# Antibody mutations against a YqcC-like domain-containing protein

Target, a YqcC-like domain-containing protein: MSDQAEVYDELAAALRELEATMRATNLWRMEEPEARAFNSQQPFCIDTMSMPQWLRYIFIARLQILVDNRAPLPASCDVAPAVDAWLIQDGAGAQDRALMKKVVEDIDRLVTHN

Starting antibody Fv, with each chain numbered sequentially: VH: QVQLQESGPGLVKPSETLSLTCTVSGFSVSGSGWHWVRQAPGKGLEWLGVIEVGVWINYNTPFTSRLTISVDTSKNQFSLKLSSVTAADTAVYYCARELRYYFEHWGQGTLVTVSS VL: EIVLTQSPDFQSVTPKEKVTITCRASQSVSNRLHWYQQKPDQSPKLLIKHASTLESGIPSRFSGSGSGTDFTLTINSLEAEDAATYYCQQGYIEPWTFGQGTKLEIK

All structures and effects on binding described here come from computation, and none from experiment.

## Variant 1

Q: VH W56, in CDR-H2, rests against target R62, L63, P74 and C77. What does VH W56I do?

A: Predicted affinity is far lower, so the starting design remains the reference. No reliable binding pose emerges. Isoleucine is hydrophobic too, but probably cannot fill the space covered by the broad indole ring.

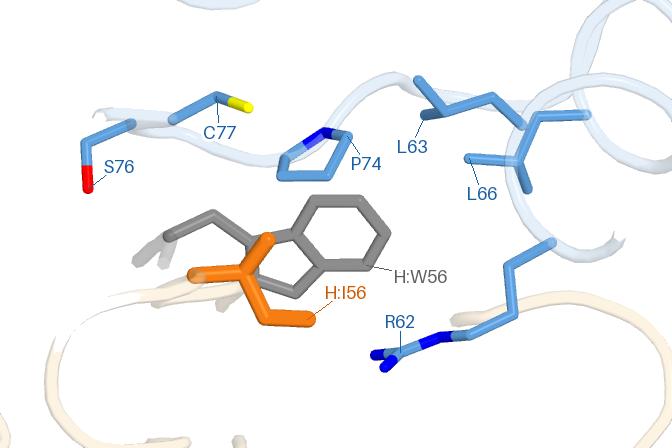
VH W56I, with the old side chain in gray, the new one in orange, and target residues including R62, L63, P74 and C77 in blue. In every panel, a dashed line is a polar contact in that particular model; the text goes by what most predictions agree on, which may be fewer bonds.

## Variant 2

Q: VH N58, also in CDR-H2, lies against target P74. How does VH N58Y compare?

A: Predicted affinity is higher, and this becomes the reference. Tyrosine reaches target L73 as well as P74, while VL E94 gains a salt bridge to target R62. The ring likely buries more of this nonpolar loop than asparagine can.

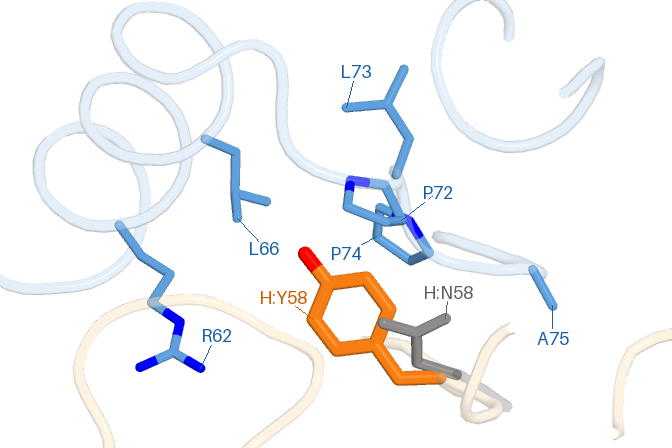
VH N58Y beside target R62, L73 and P74.

## Variant 3

Q: VH S30 in CDR-H1 grazes target P43, while VH L99 and R100 in CDR-H3 meet target N39 and F38, respectively. What follows from VH S30F, L99S and R100M together?

A: Predicted affinity is about the same, and the reference stays. The phenylalanine settles on target P43 and methionine keeps the F38 contact, but serine only brushes N39, and VL P95 loses its contact with target P72. Gains and losses may cancel.

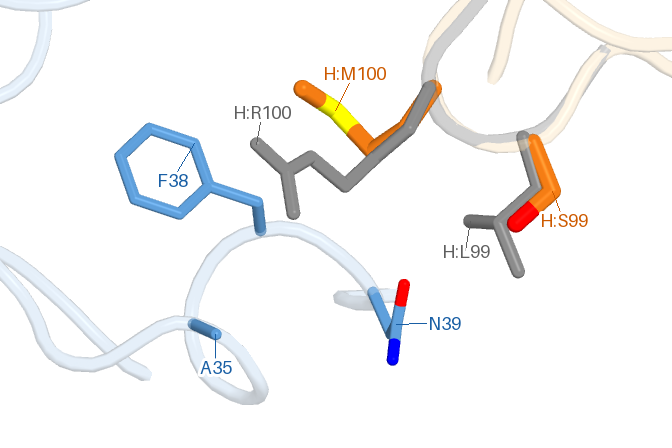
VH R100M and L99S near target A35, F38 and N39.

## Variant 4

Q: VH Y101 in CDR-H3 skims target R62. In CDR-L3, VL Y92 leans on target I65, and VL E94 pairs with target R62. What happens with VH Y101W plus VL Y92W and E94F?

A: The combination has much lower predicted affinity and is dropped. The complex cannot be modelled with confidence. Three larger side chains may crowd the target helix, though none can be blamed individually.

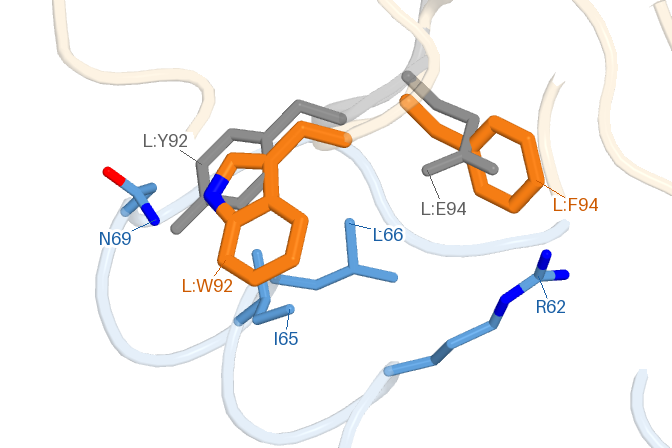
VL E94F and Y92W with target R62, I65, L66 and N69.

## Variant 5

Q: VL E94 forms a salt bridge with target R62. What if VL E94Q alone removes its charge?

A: Little changes in predicted affinity, so the reference keeps glutamate. Glutamine makes only glancing contact with target R62, L66, A71 and P72. The salt bridge seems to add little, perhaps because VH E52 already pairs with that arginine.

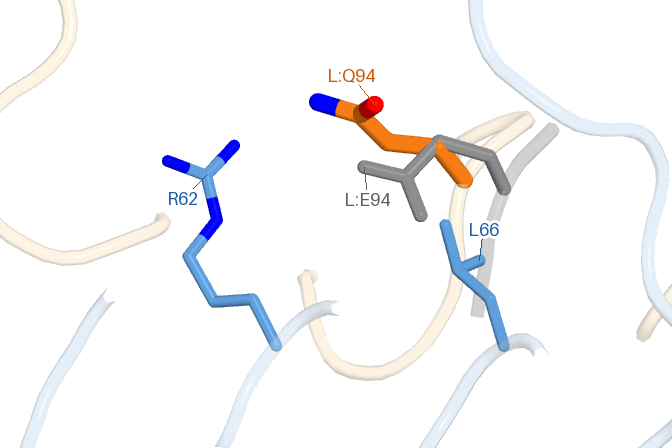
VL E94Q beside target R62 and L66.

## Variant 6

Q: VH R97, in CDR-H3, lightly touches target S40 and Q41. What is the effect of VH R97K?

A: Predicted affinity holds roughly steady, and the mutation is not kept. Lysine hydrogen-bonds to target Q41, and VH R100 gains contact with target N39. A new hydrogen bond may bring little when it replaces bonds to water.

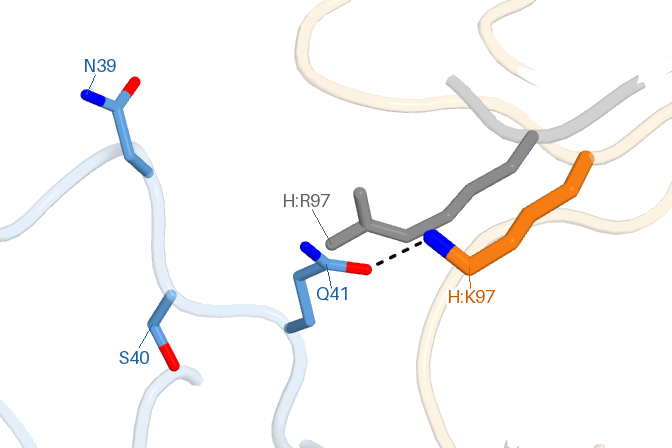
VH R97K near target N39, S40 and Q41.

## Variant 7

Q: VH F27 in CDR-H1 sits against target Q41, VH Y58 covers target L73 and P74, and VH R97 grazes target S40 and Q41. How do VH F27S, Y58I and R97H fare together?

A: They lower predicted affinity, and the reference stands. Serine hydrogen-bonds to target Q41 and histidine rests against it, while isoleucine holds P74 but not L73. Reduced coverage of that loop is a plausible cause, although this variant does not isolate it.

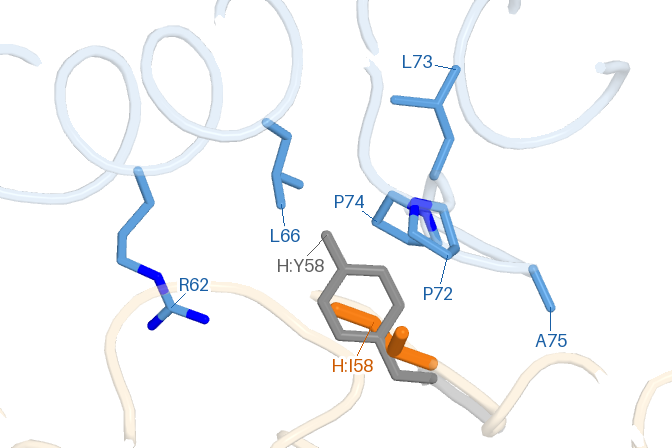
VH Y58I with target L66, P72, L73 and P74.

## Variant 8

Q: VH G31 in CDR-H1 skirts target Q41, Q42 and P43. VL Y92 contacts target I65, and VL E94 pairs with target R62. What comes of VH G31A with VL Y92V and E94M?

A: Predicted affinity falls sharply, and all three are discarded. Without a dependable pose, contacts cannot explain the result. Losing the tyrosine ring or glycine's backbone freedom could each matter.

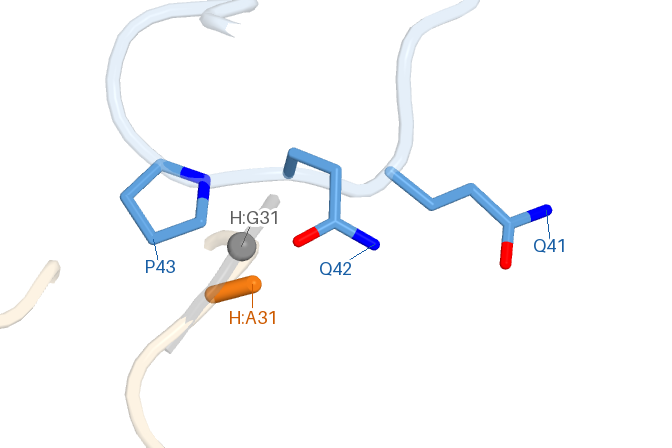
VH G31A beside target Q41, Q42 and P43.

## Variant 9

Q: VH L99 meets target N39 and VH R100 meets target F38, while VL W96 in CDR-L3 has no stable target contact. What do VH L99V, VH R100N and VL W96Y do together?

A: Predicted affinity is far higher, making this the reference. Valine keeps the target N39 contact, and asparagine lies against F38 while hydrogen-bonding to N39. VL Y96 has no stable target contact either. Elsewhere, VH R97 closes on target Q41 and VL I93 gains packing with target L66 and A71, while VL P95 leaves target P72.

A short amide probably suits target N39 better than a long, flexible arginine, but this comparison cannot divide the credit among the mutations.

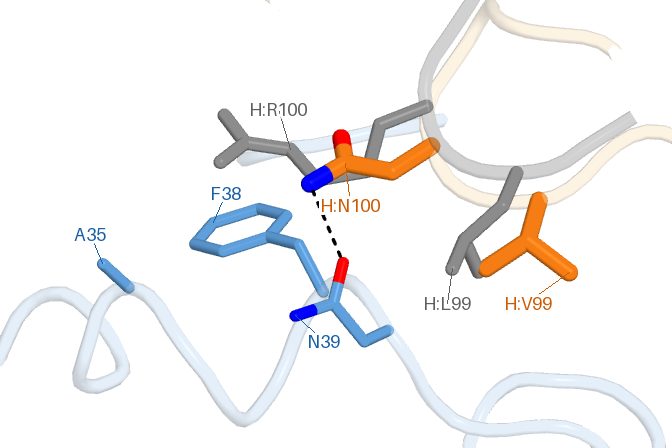
VH R100N and L99V near target A35, F38 and N39.

## Variant 10

Q: VH Y58 now contacts target L66, P72, L73 and P74, and hydrogen-bonds to the P72 backbone. What does VH Y58I do on its own?

A: The result is much lower predicted affinity, so tyrosine stays. Isoleucine retains only the target P74 contact. Like the original asparagine, it apparently lacks the reach to span the loop, and it has no hydroxyl to offer the backbone.

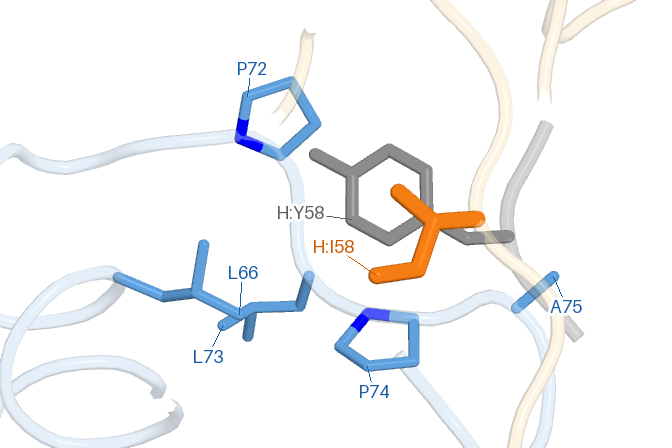
VH Y58I among target L66, P72, L73, P74 and A75.

## Variant 11

Q: VH N100 rests on target F38 and hydrogen-bonds to target N39. What happens when VH N100R restores the starting residue?

A: Predicted affinity is lower, and asparagine is retained. Arginine still meets target F38, but the hydrogen bond disappears, as does the packing of VH R97 against target Q41. This suggests that asparagine supplies at least part of the gain in variant 9.

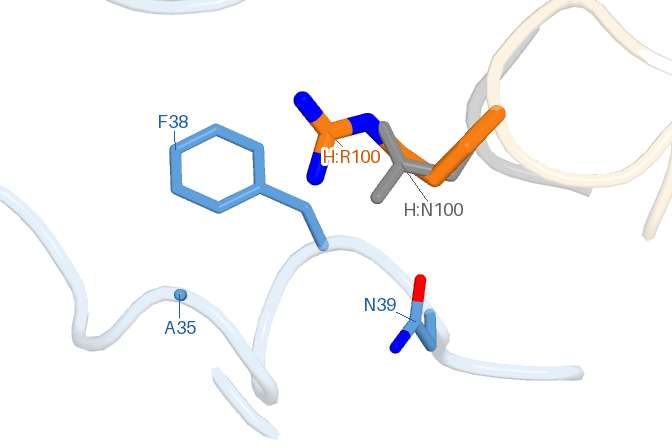
VH N100R with target A35, F38 and N39.

## Variant 12

Q: VH E104, in CDR-H3, only just reaches target Q41. How does VH E104A compare?

A: Predicted affinity is essentially unchanged, as is the reference. Alanine makes no lasting target contact, so the glutamate's marginal one appears dispensable.

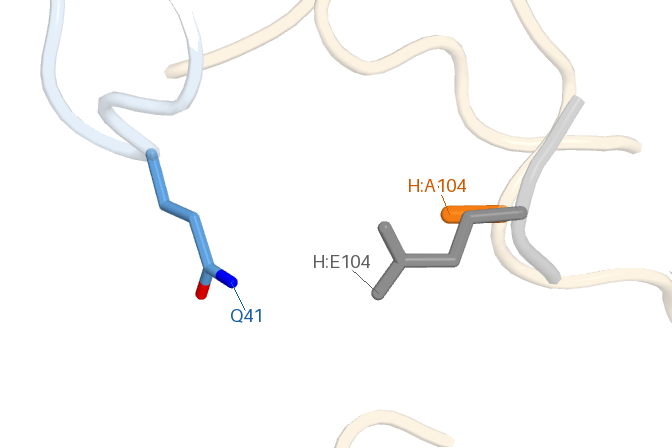
VH E104A near target Q41.

## Variant 13

Q: VL R32, in CDR-L1, brushes target I65. What is the effect of VL R32Y?

A: This mutation lowers predicted affinity and is left out. Tyrosine finds no consistent target contact. Losing so faint a touch hardly explains the result; arginine's charge or its support of neighboring loops may matter.

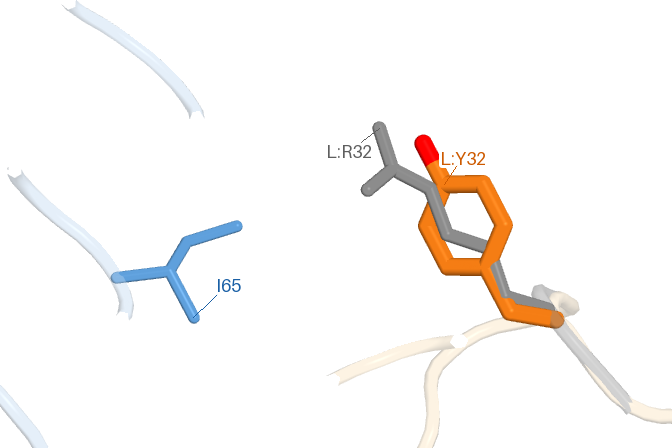
VL R32Y beside target I65.

## Variant 14

Q: In CDR-H1, VH G31 skims target Q41, Q42 and P43, and VH S32 grazes target Q41. VL Y92 lies on target I65. What follows from VH G31Q, VH S32T and VL Y92L?

A: Predicted affinity ends up far lower, leaving the reference in place. Glutamine hydrogen-bonds to target Q42, threonine has no steady contact, and leucine still meets target I65. These contacts do not explain so large a drop. As in variant 8, both VH G31 and VL Y92 are replaced, so either or both may be important.

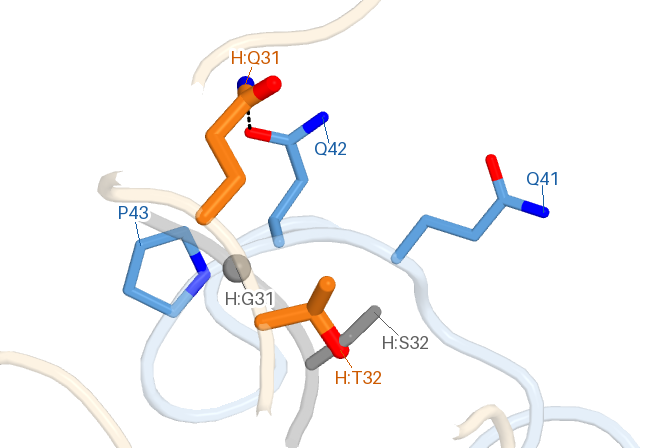
VH G31Q and S32T with target Q41, Q42 and P43.

## Variant 15

Q: VH F27 sits against target Q41. What happens when VH F27G removes its side chain?

A: Predicted affinity is higher, and this becomes the reference. Glycine makes no stable target contact, so direct contacts do not account for the gain. Removing the ring may let CDR-H1 settle more comfortably beside this polar target loop.

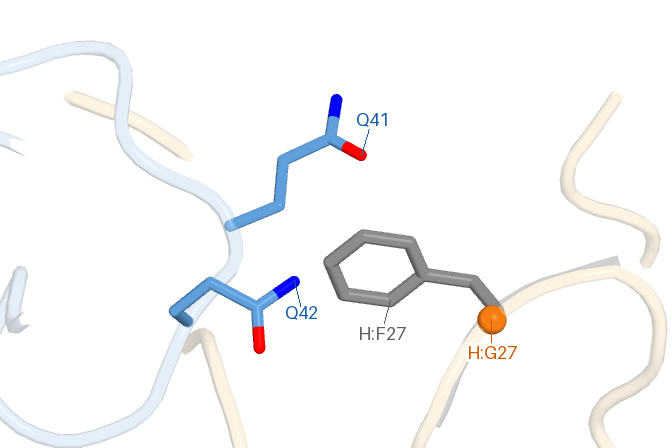
VH F27G near target Q41 and Q42.

## What the target wants from a binder

The best design is variant 15, which carries VH F27G, N58Y, L99V and R100N with VL W96Y. Its predicted affinity is far higher than the starting design's, and its interface is modelled with confidence.

Final sequence: VH: QVQLQESGPGLVKPSETLSLTCTVSGGSVSGSGWHWVRQAPGKGLEWLGVIEVGVWIYYNTPFTSRLTISVDTSKNQFSLKLSSVTAADTAVYYCAREVNYYFEHWGQGTLVTVSS VL: EIVLTQSPDFQSVTPKEKVTITCRASQSVSNRLHWYQQKPDQSPKLLIKHASTLESGIPSRFSGSGSGTDFTLTINSLEAEDAATYYCQQGYIEPYTFGQGTKLEIK

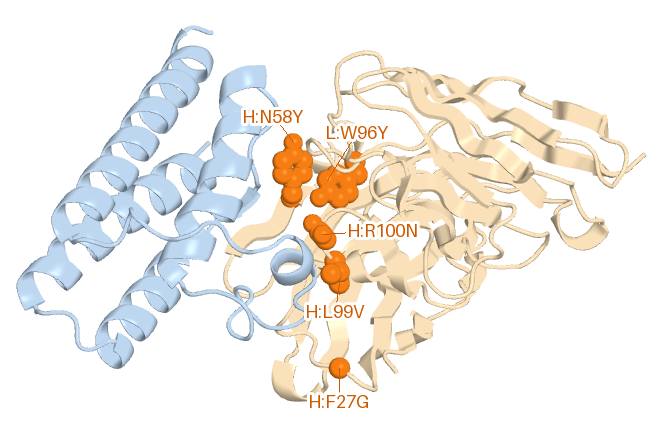
The final complex, with the target in pale blue, the antibody in pale orange, and side chains that differ from the start as orange spheres.

The predictions favor large aromatics in CDR-H2: VH W56 against target F59, R62, L63, P74 and C77, and VH Y58 across target L66 and P72 to P74, with a hydrogen bond to the backbone. Around them, VH V55 meets target F44, W54 and V79, the backbones of VH V55 and I57 pair with the target's at A75, S76 and D78, and VH E52 forms a salt bridge with target R62. These three supporting positions are untested.

In CDR-H3, the predictions favor a short amide at VH 100 beside target F38 and N39. VL Y92 and I93 cover target I65 with nonpolar surface. Glycine is preferred to phenylalanine at VH 27, and arginine to tyrosine at VL 32, while the charges at VL 94 and VH 104 seem to matter little.

The predictions argue against isoleucine at VH 56 or 58, against enlarging several residues at once near target R62 and I65, and against combinations that replace both VH G31 and VL Y92.